Replacements in a nanobody directed against Hepn

The target was the bacterial protein Hepn, or possibly one domain of it.

Target sequence: MGTAKQTEEWFKQAEYDLGTAEAMFRSRRYIYTVFMCHLCLEKALKGLLSKRGHVPMKSHDLVFLLDRIGADIPEQHAEFLEMLNEVSVPTRYPDELDQMVAQYPRKRAAEILELCREVYTWLKNCL

Starting nanobody, numbered sequentially rather than by an antibody scheme: EVQLVESGGGLVQPGGSLRLSCTASGMILIGFFMGWYRQAPGNQRELAATIFSDGGTDYADSVKGRFTISRDKNTVYLQMNSLKPEDTAVYYCHLFALTREDGISLYWGQGTQVTVSS

In silico complex, binder last:
């Protein structure tokens, strides 16, 4: 392979992440559903940024990435990205994962997964 | 740097068995789950089997009862029995983990070919 189209590769990987989120939801692994939704949208945002040049490869900040894109995103989608951005990644203390599991019962994870699909579709259509 | 090294693929007759392995290395802070995607020619990738850090497992319906995923330390194994031609695919090991350099990320192996034919 020569270099795959960078934007296309980002969205291909985002699609895999969304499929994994759906699989985690079916397996009743709701915290992992939420983490995969975050990763899906991070990659979709990076995919859009790749059309403009530099992608901040180390950033996981959805709001920062959205701001760099400068698109007229619907307010409800921006609000969802802000909420999802607040999902903390346990970086130091594995015990925090158990506490986070309790915060994402099935109903909350289902709502996040549905909103993730809506935002992902919107971002993909910005191509 | 996180690396996944796969082995165990090959050519086998229908009804046969293969055992895949995948060893993870690198600076992994928390390993959430590992497993195997597969991709047949012309198809999208399918999540075939997963083992979670708590020992739980999950399987795609198409492989349930025939495939068994297991773990020994940093290595996961996929025992594939009663293989069928439709199991022919490239099998990709994957790891979902928290790492110091990349945060929460999904890592992939290079893939190993499994071919089931007469």
């Amino acid at each position: 392979m020569g270099t795959a189209k960078q934007t296309e590769e980002w969205f291909k990987q985002a699609e895999y992440d969304l499929g994994t989120a759906e699989a985690m939801f079916r397996s009743r692994r709701y915290i992992y559903t939420v983490f995969m939704c975050h990763l899906c949208l991070e990659k979709a945002l990076k995919g859009l940024l790749s059309k403009r040049g530099h992608v901040p490869m180390k950033s996981h900040d959805l709001v920062f990435l959205l701001d760099r894109i400068g698109a007229d995103i619907p307010e409800q989608h921006a609000e969802f990205l802000e909420m999802l951005n607040e999902v903390s990644v346990p970086t130091r203390y594995p015990d925090e994962l158990d506490q986070m599991v309790a915060q994402y019962p099935r109903k909350r994870a289902a709502e996040i997964l549905e909103l993730c699909r809506e935002v992902y579709t919107w971002l993909k259509n910005c191509l | 740097e996180v690396q996944l090294v796969e082995s165990g693929g090959g050519l086998v007759q229908p009804g046969g068995s293969l055992r895949l392995s995948c060893t993870a290395s690198g600076m992994i802070l928390i390993g959430f789950f590992m497993g195997w995607y597969r991709q047949a020619p012309g198809n999208q990738r399918e999540l075939a089997a997963t083992i979670f850090s708590d020992g739980g497992t999950d399987y795609a319906d198409s492989v349930k009862g025939r495939f068994t995923i297991s773990r020994d330390k940093n290595t996961v194994y996929l025992q594939m029995n009663s293989l069928k031609p439709e199991d022919t695919a490239v099998y990709y090991c994957h790891l979902f983990a928290l790492t110091r350099e990349d945060g929460i990320s999904l890592y992939w192996g290079q893939g190993t070919q499994v071919t089931v034919s007469s």

No experimental measurements were used; all structures and binding effects were computational predictions.

The first round applied I30V and F32I to the starting design, the initial template. In CDR1, Ile30 had packed against target Pro94, and Phe32 against target Tyr32 and Leu97. The pair was a predicted regression. No reliable binding pose emerged; the smaller side chains may have underfilled this hydrophobic surface.

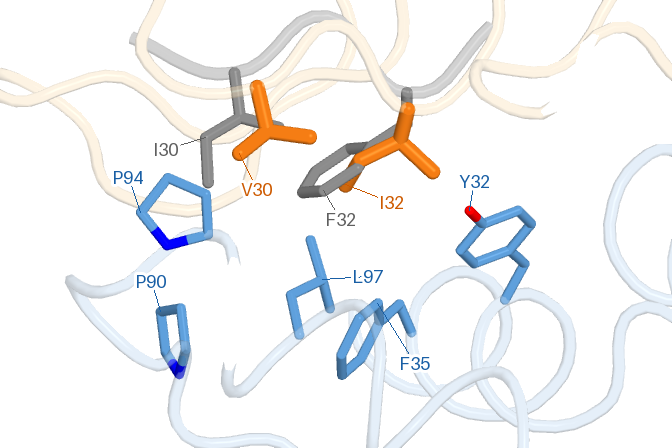
I30V and F32I near target Tyr32, Pro94 and Leu97, with old side chains gray, new ones orange and target residues blue. Each close-up shows one of several predicted models, with close polar atoms joined by dashes; some don't hold up in repeat predictions, and the text doesn't count them.

Round 2 combined F32Y with R100A. Phe32 had touched target Tyr32 and Leu97, whereas Arg100 in CDR3 had no stable partner. Predicted binding improved, and this design became the template. Binder Tyr32 retained only target Tyr32, Ala100 made no lasting contact, and binder Ile104 left target Phe35. The contacts did not explain the gain.

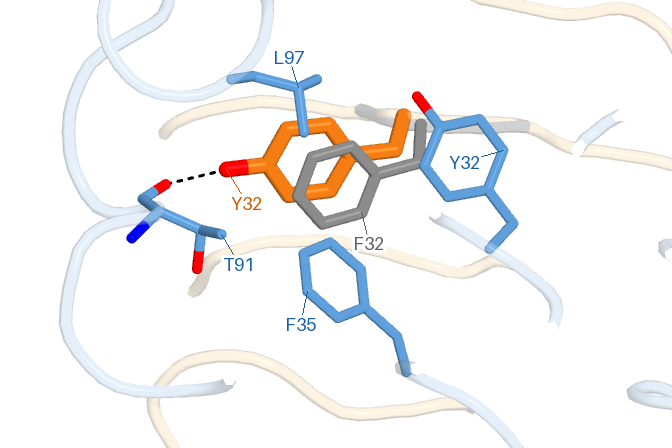
F32Y beside target Tyr32, Phe35, Thr91 and Leu97.

Round 3 introduced D102E and S105A in CDR3. Asp102 had formed a salt bridge with target Lys58 and a backbone hydrogen bond to His60, while Ser105 grazed target Leu39 and His60. With both applied, modelled binding was maintained, and the template stayed. Glu102 only brushed His60 and Ala105 had no steady partner, suggesting that the lost polar contacts contributed little.

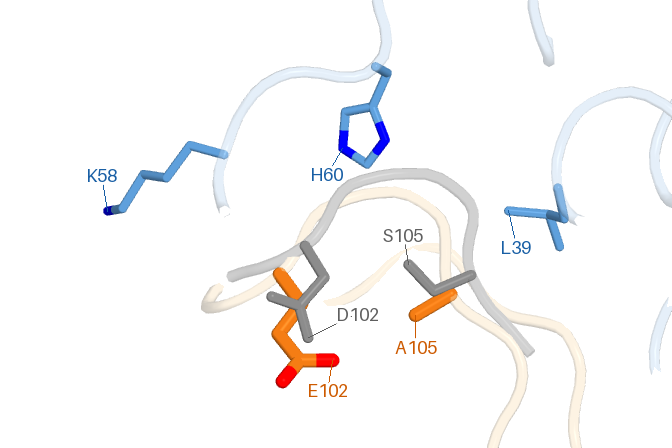
D102E and S105A near target Leu39, Lys58 and His60.

Round 4 paired Y32S with F96W. Binder Tyr32 had rested on target Tyr32, and Phe96 in CDR3 on target Tyr32, Phe35 and Met36. This form was predicted to grip far less tightly. It could not be placed with confidence. Serine may have left a gap, tryptophan may have crowded the target helix, or both.

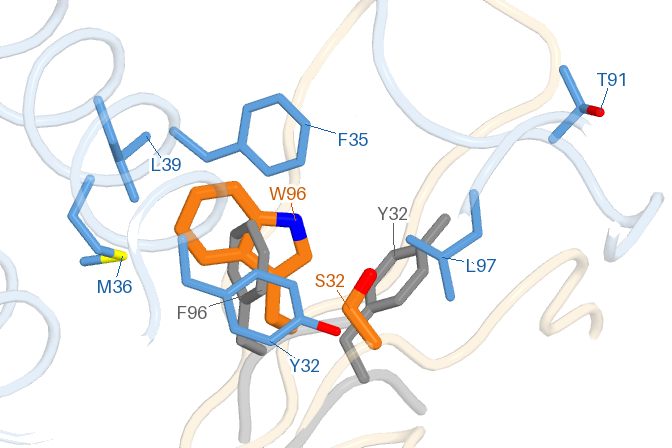
Y32S and F96W near target Tyr32, Phe35 and Met36.

Round 5 made F96L alone, again replacing the ring that lay on target Tyr32, Phe35 and Met36. Once it was made, the binder was expected to hold more tightly, and it became the template. Leu96 kept Phe35 and Met36, and binder Tyr32 and Ile104 both gained Phe35, although binder Leu47 lost target Ala23. A smaller hydrophobic side chain probably let its neighbours settle around Phe35.

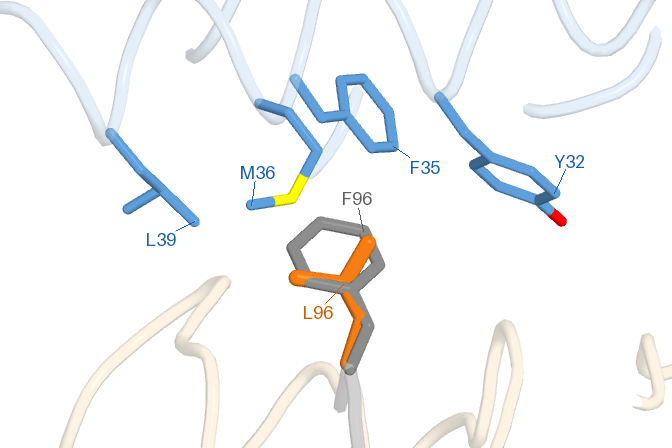
F96L against target Tyr32, Phe35 and Met36.

Round 6 tested Y32G and L98S. Binder Tyr32 now packed on target Tyr32, Phe35 and Leu97, and Leu98 in CDR3 on target Arg92. The computation marked the pair as probably looser. Gly32 made a backbone hydrogen bond to target Tyr32, and Ser98 grazed target Pro90 and Thr91. Binder Leu96 traded target Met36 for Tyr32, and Asp102 lost its bond to target His60. Reduced nonpolar packing was a likely cause.

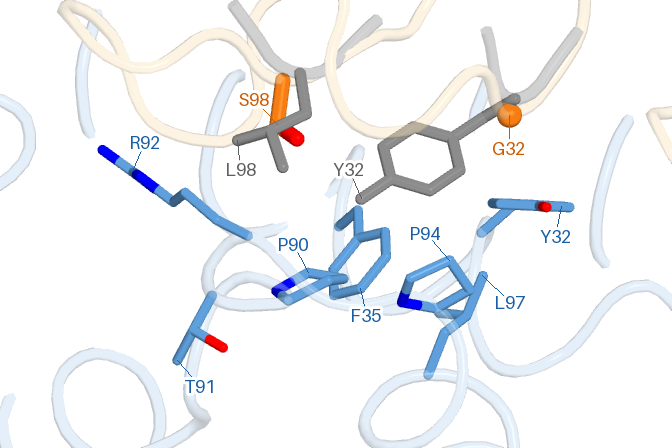
Y32G and L98S near target Tyr32, Phe35, Pro90 and Arg92.

Round 7 brought Y32F and A100E. Binder Tyr32 had contacted target Tyr32, Phe35 and Leu97, while Ala100 had no regular contact. The prediction showed essentially no change, and neither was retained. Phe32 kept those partners and added target Pro90; Glu100 formed a salt bridge with target Arg92, on which binder Leu29 also packed. The ring seemed to matter more than its hydroxyl, and the bridge brought no evident benefit.

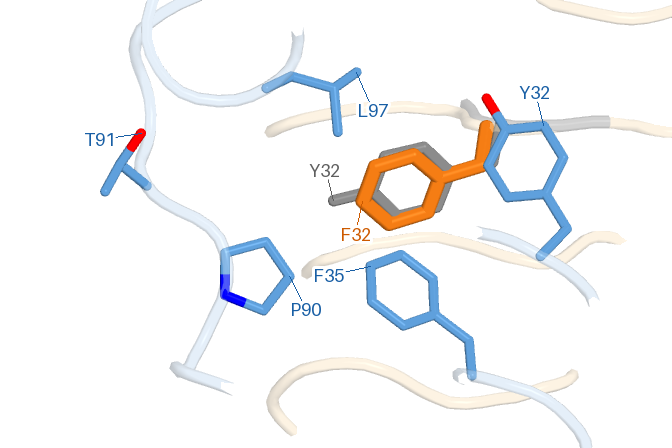
Y32F beside target Tyr32, Phe35, Pro90 and Leu97.

Round 8 made G56L in CDR2, where glycine had lain marginally against target Arg29. Predicted binding suffered. Leu56 likewise only skimmed Arg29, so contacts offered no explanation; the loop may have needed a backbone shape that glycine adopts more easily.

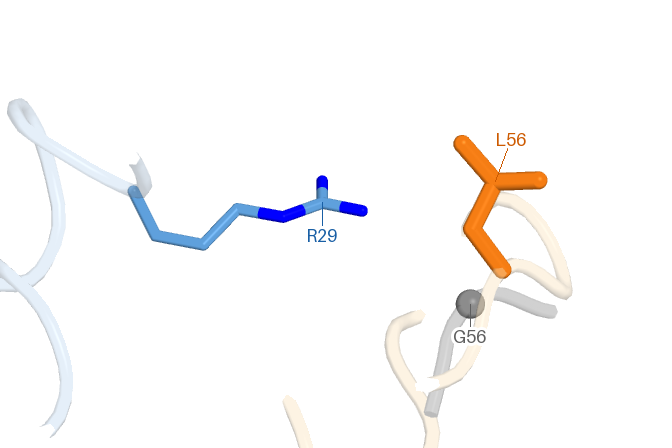
G56L near target Arg29.

Round 9 joined I30T to D54N. Ile30 had no persistent contact in this template, whereas Asp54 in CDR2 formed a salt bridge with target Arg29. With these in place, computed binding was reduced. Thr30 brushed target Thr91 and Arg92, Asn54 lost the bridge, and binder Tyr32 left target Phe35. Removing the charge was a plausible cause, though it was not tested alone.

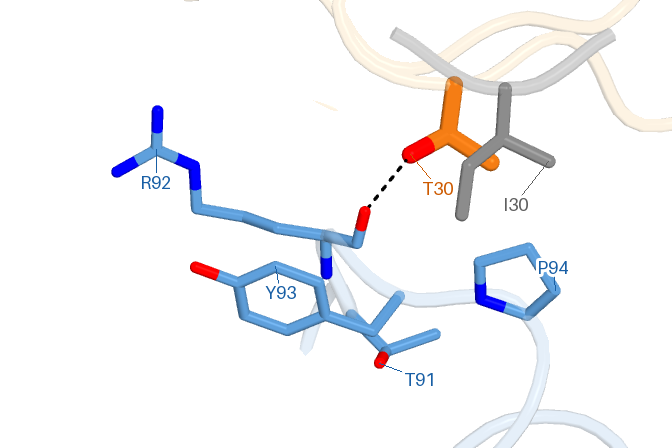
I30T near target Thr91, Arg92 and Pro94.

Round 10 made I30G alone, removing a side chain with no steady target partner. This form gripped less tightly in the prediction. Gly30 grazed target Pro94, binder Tyr37 gained a hydrogen bond to the target Thr20 backbone, and binder Leu106 reached target Met36. These gains did not account for the result; isoleucine may instead have supported the shape of CDR1.

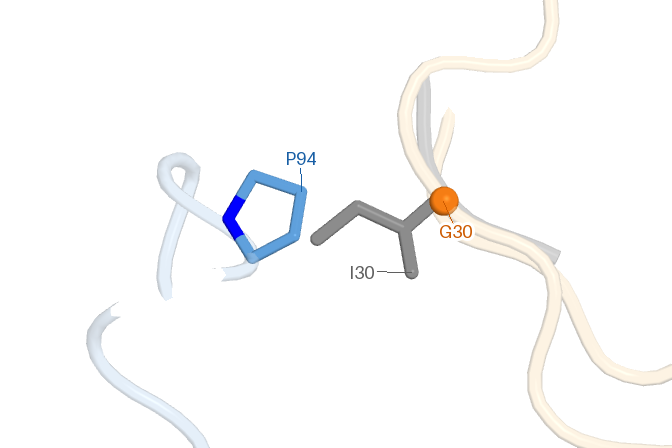
I30G near target Pro94.

Round 11 combined F52Y and G103N. Phe52 in CDR2 had packed on target Met24, Arg29 and Tyr32, while Gly103 in CDR3 had no fixed partner. After both changes, the binder was expected to hold about as tightly, and the template stood. Tyr52 preserved the ring's contacts, and Asn103 packed on target His60 and Pro90. Binder Asp102 swapped its backbone bond to His60 for another hydrogen bond, and Leu96 lost target Met36. Gains and losses perhaps cancelled.

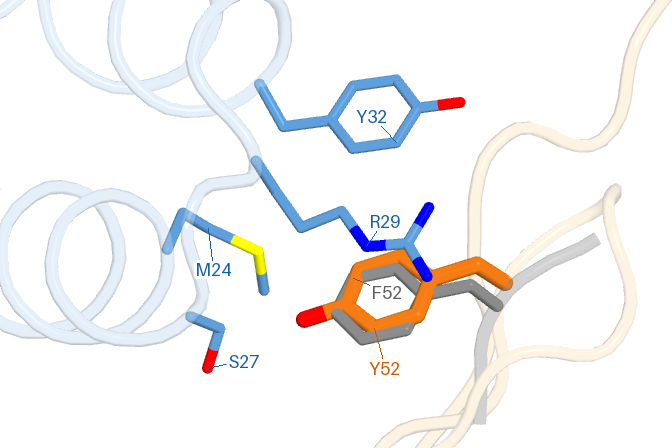
F52Y against target Met24, Arg29 and Tyr32.

Round 12 paired Y32F with L98E. Binder Tyr32 had touched target Tyr32, Phe35 and Leu97, and Leu98 had touched target Arg92. The model flagged this pair as probably looser. Phe32 lay on target Tyr32, Pro90 and Thr91, and Glu98 found no stable partner. Elsewhere, binder Asp58 bridged to target Arg29, Ile104 reached target Val89, and Leu96 exchanged target Met36 for Tyr32. Because Y32F had been tolerated in round 7, the unpaired carboxylate was the likelier liability.

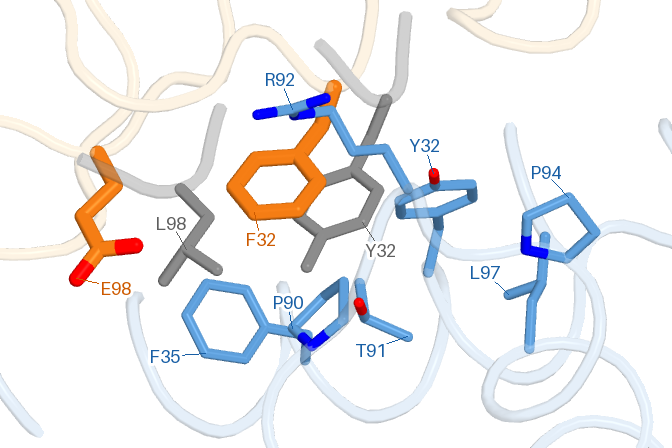
Y32F and L98E near target Tyr32, Pro90, Thr91 and Arg92.

Round 13 made G103S at a glycine without lasting target contact. The result was a computed regression. Ser103 packed on target His60 and binder Leu106 on target Met36, but binder Asp102 lost its backbone bond to His60. As with Asn103, a side chain here appeared to shift the loop, though the differing outcomes remained unexplained.

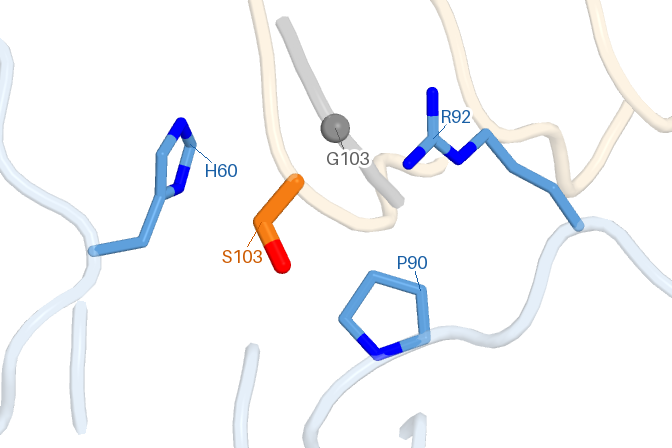
G103S near target His60, Pro90 and Arg92.

Round 14 introduced F33M and I104W. Phe33 in CDR1 had packed on target Met24 and Tyr32, and Ile104 in CDR3 on target Phe35. Predicted binding suffered severely. No dependable pose was obtained. Losing the flat ring or forcing a bulky indole against Phe35 could each have disrupted the fit.

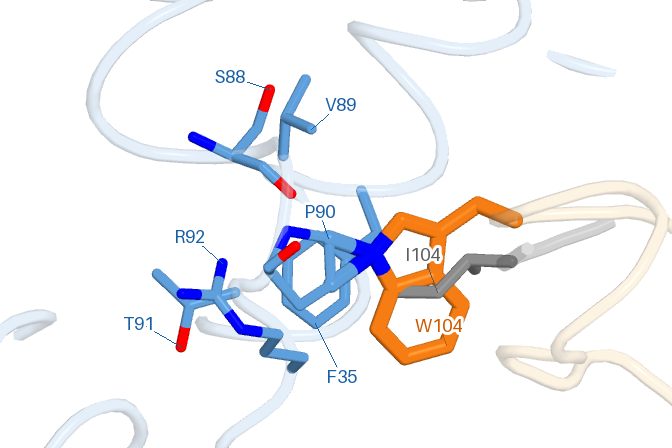
I104W near target Phe35, Val89 and Pro90.

Round 15 combined Y32F with L98K, replacing the tyrosine on target Tyr32, Phe35 and Leu97 and the leucine on target Arg92. With both applied, binding was predicted to be maintained, and the template was kept. Phe32 preserved the tyrosine's contacts, while Lys98 packed on target Pro90 and Thr91 and hydrogen-bonded to their backbone. Unlike glutamate, lysine could donate to backbone carbonyls, which probably explained its tolerance.

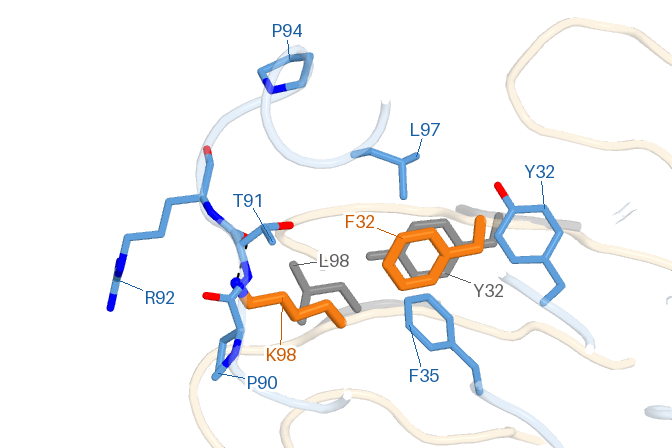
Y32F and L98K near target Tyr32, Phe35, Pro90 and Thr91.

Round 16 made D102N and L106P in CDR3. Asp102 had a backbone hydrogen bond to target His60, and Leu106 lightly touched target Asp17, Met36 and Leu39. This form was predicted to grip more tightly and became the template. Asn102 kept the His60 bond and added one to target Lys58, while Pro106 packed on Leu39. Binder Phe33 gained target Thr20, and Leu47 regained target Ala23. Proline may have stiffened the loop favorably, but neither replacement was isolated.

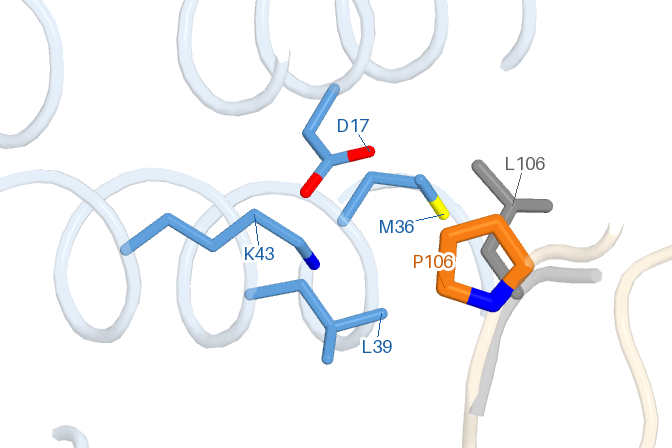
L106P near target Asp17, Met36 and Leu39.

Round 17 made L98P, at a leucine that now packed on target Pro90. Once it was introduced, the binder was expected to hold far more loosely. Pro98 lay on target Arg92, and binder Tyr32 hydrogen-bonded to the target Thr91 backbone. However, Phe33 lost target Thr20 and Asn102 lost its bond to target His60, suggesting that proline here distorted CDR3.

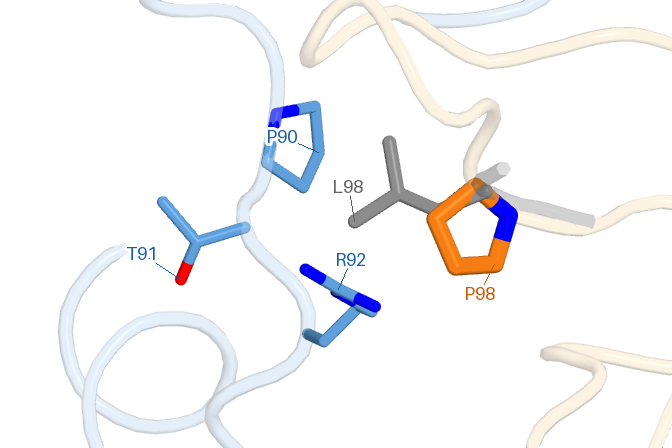
L98P near target Pro90, Thr91 and Arg92.

Round 18 made P106K, removing the proline packed on target Leu39. The computation marked it as probably much looser. Lys106 formed a salt bridge with target Asp17, hydrogen-bonded to Thr20 and packed on Met36. Binder Tyr37 bonded to the target Tyr16 backbone, while Leu47 lost target Ala23. The polar gains apparently could not offset burying a charge or losing proline's rigidity and fit.

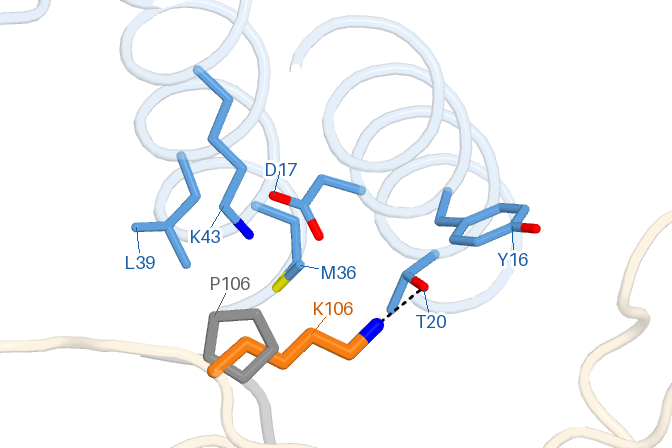
P106K near target Asp17, Thr20, Met36 and Leu39.

The best design was the round 16 template, carrying F32Y, F96L, R100A, D102N and L106P. It was predicted to bind far better than the start, with moderate confidence in the modelled interface.

Final sequence: EVQLVESGGGLVQPGGSLRLSCTASGMILIGYFMGWYRQAPGNQRELAATIFSDGGTDYADSVKGRFTISRDKNTVYLQMNSLKPEDTAVYYCHLLALTAENGISPYWGQGTQVTVSS

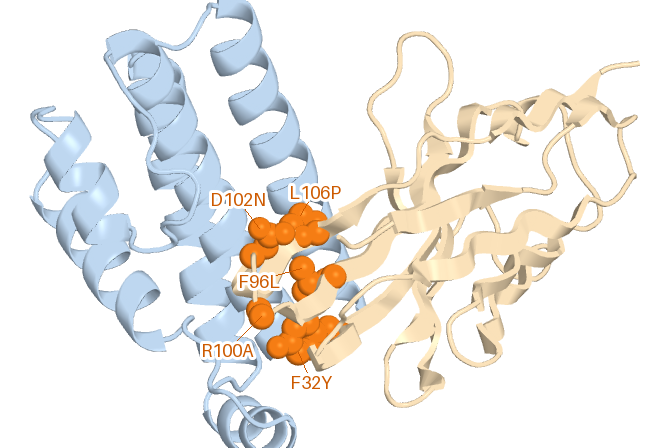
The final complex, with the target pale blue, the binder pale orange and side chains differing from the start as orange spheres.

Overall, the predictions favored nonpolar coverage of the target's helical face. Binder aromatic rings at 32, 33 and 52 surrounded target Tyr32, with the latter two also covering Met24. Leucine suited position 96 better than phenylalanine, sharing target Phe35 with Ile104, while Leu98 met target Pro90 and Pro106 met target Leu39. Polar support came from binder Asp54 with target Arg29, Asp58 with target Ser27, and Asn102 with target Lys58 and His60. Framework Tyr37 and Leu47 met target Thr20 and Ala23, and framework Arg45 and Trp108 packed on target Tyr16.

The predictions disfavored glycine at binder position 30, leucine at 56, proline at 98, serine at 103 and lysine at 106. Less certainly, because they came in pairs, they also argued against nonaromatic residues at 32 or 33, asparagine at 54, serine or glutamate at 98, and tryptophan at 96 or 104. New salt bridges did not by themselves signal tighter predicted binding; close packing and preserved loop shape appeared to be better guides.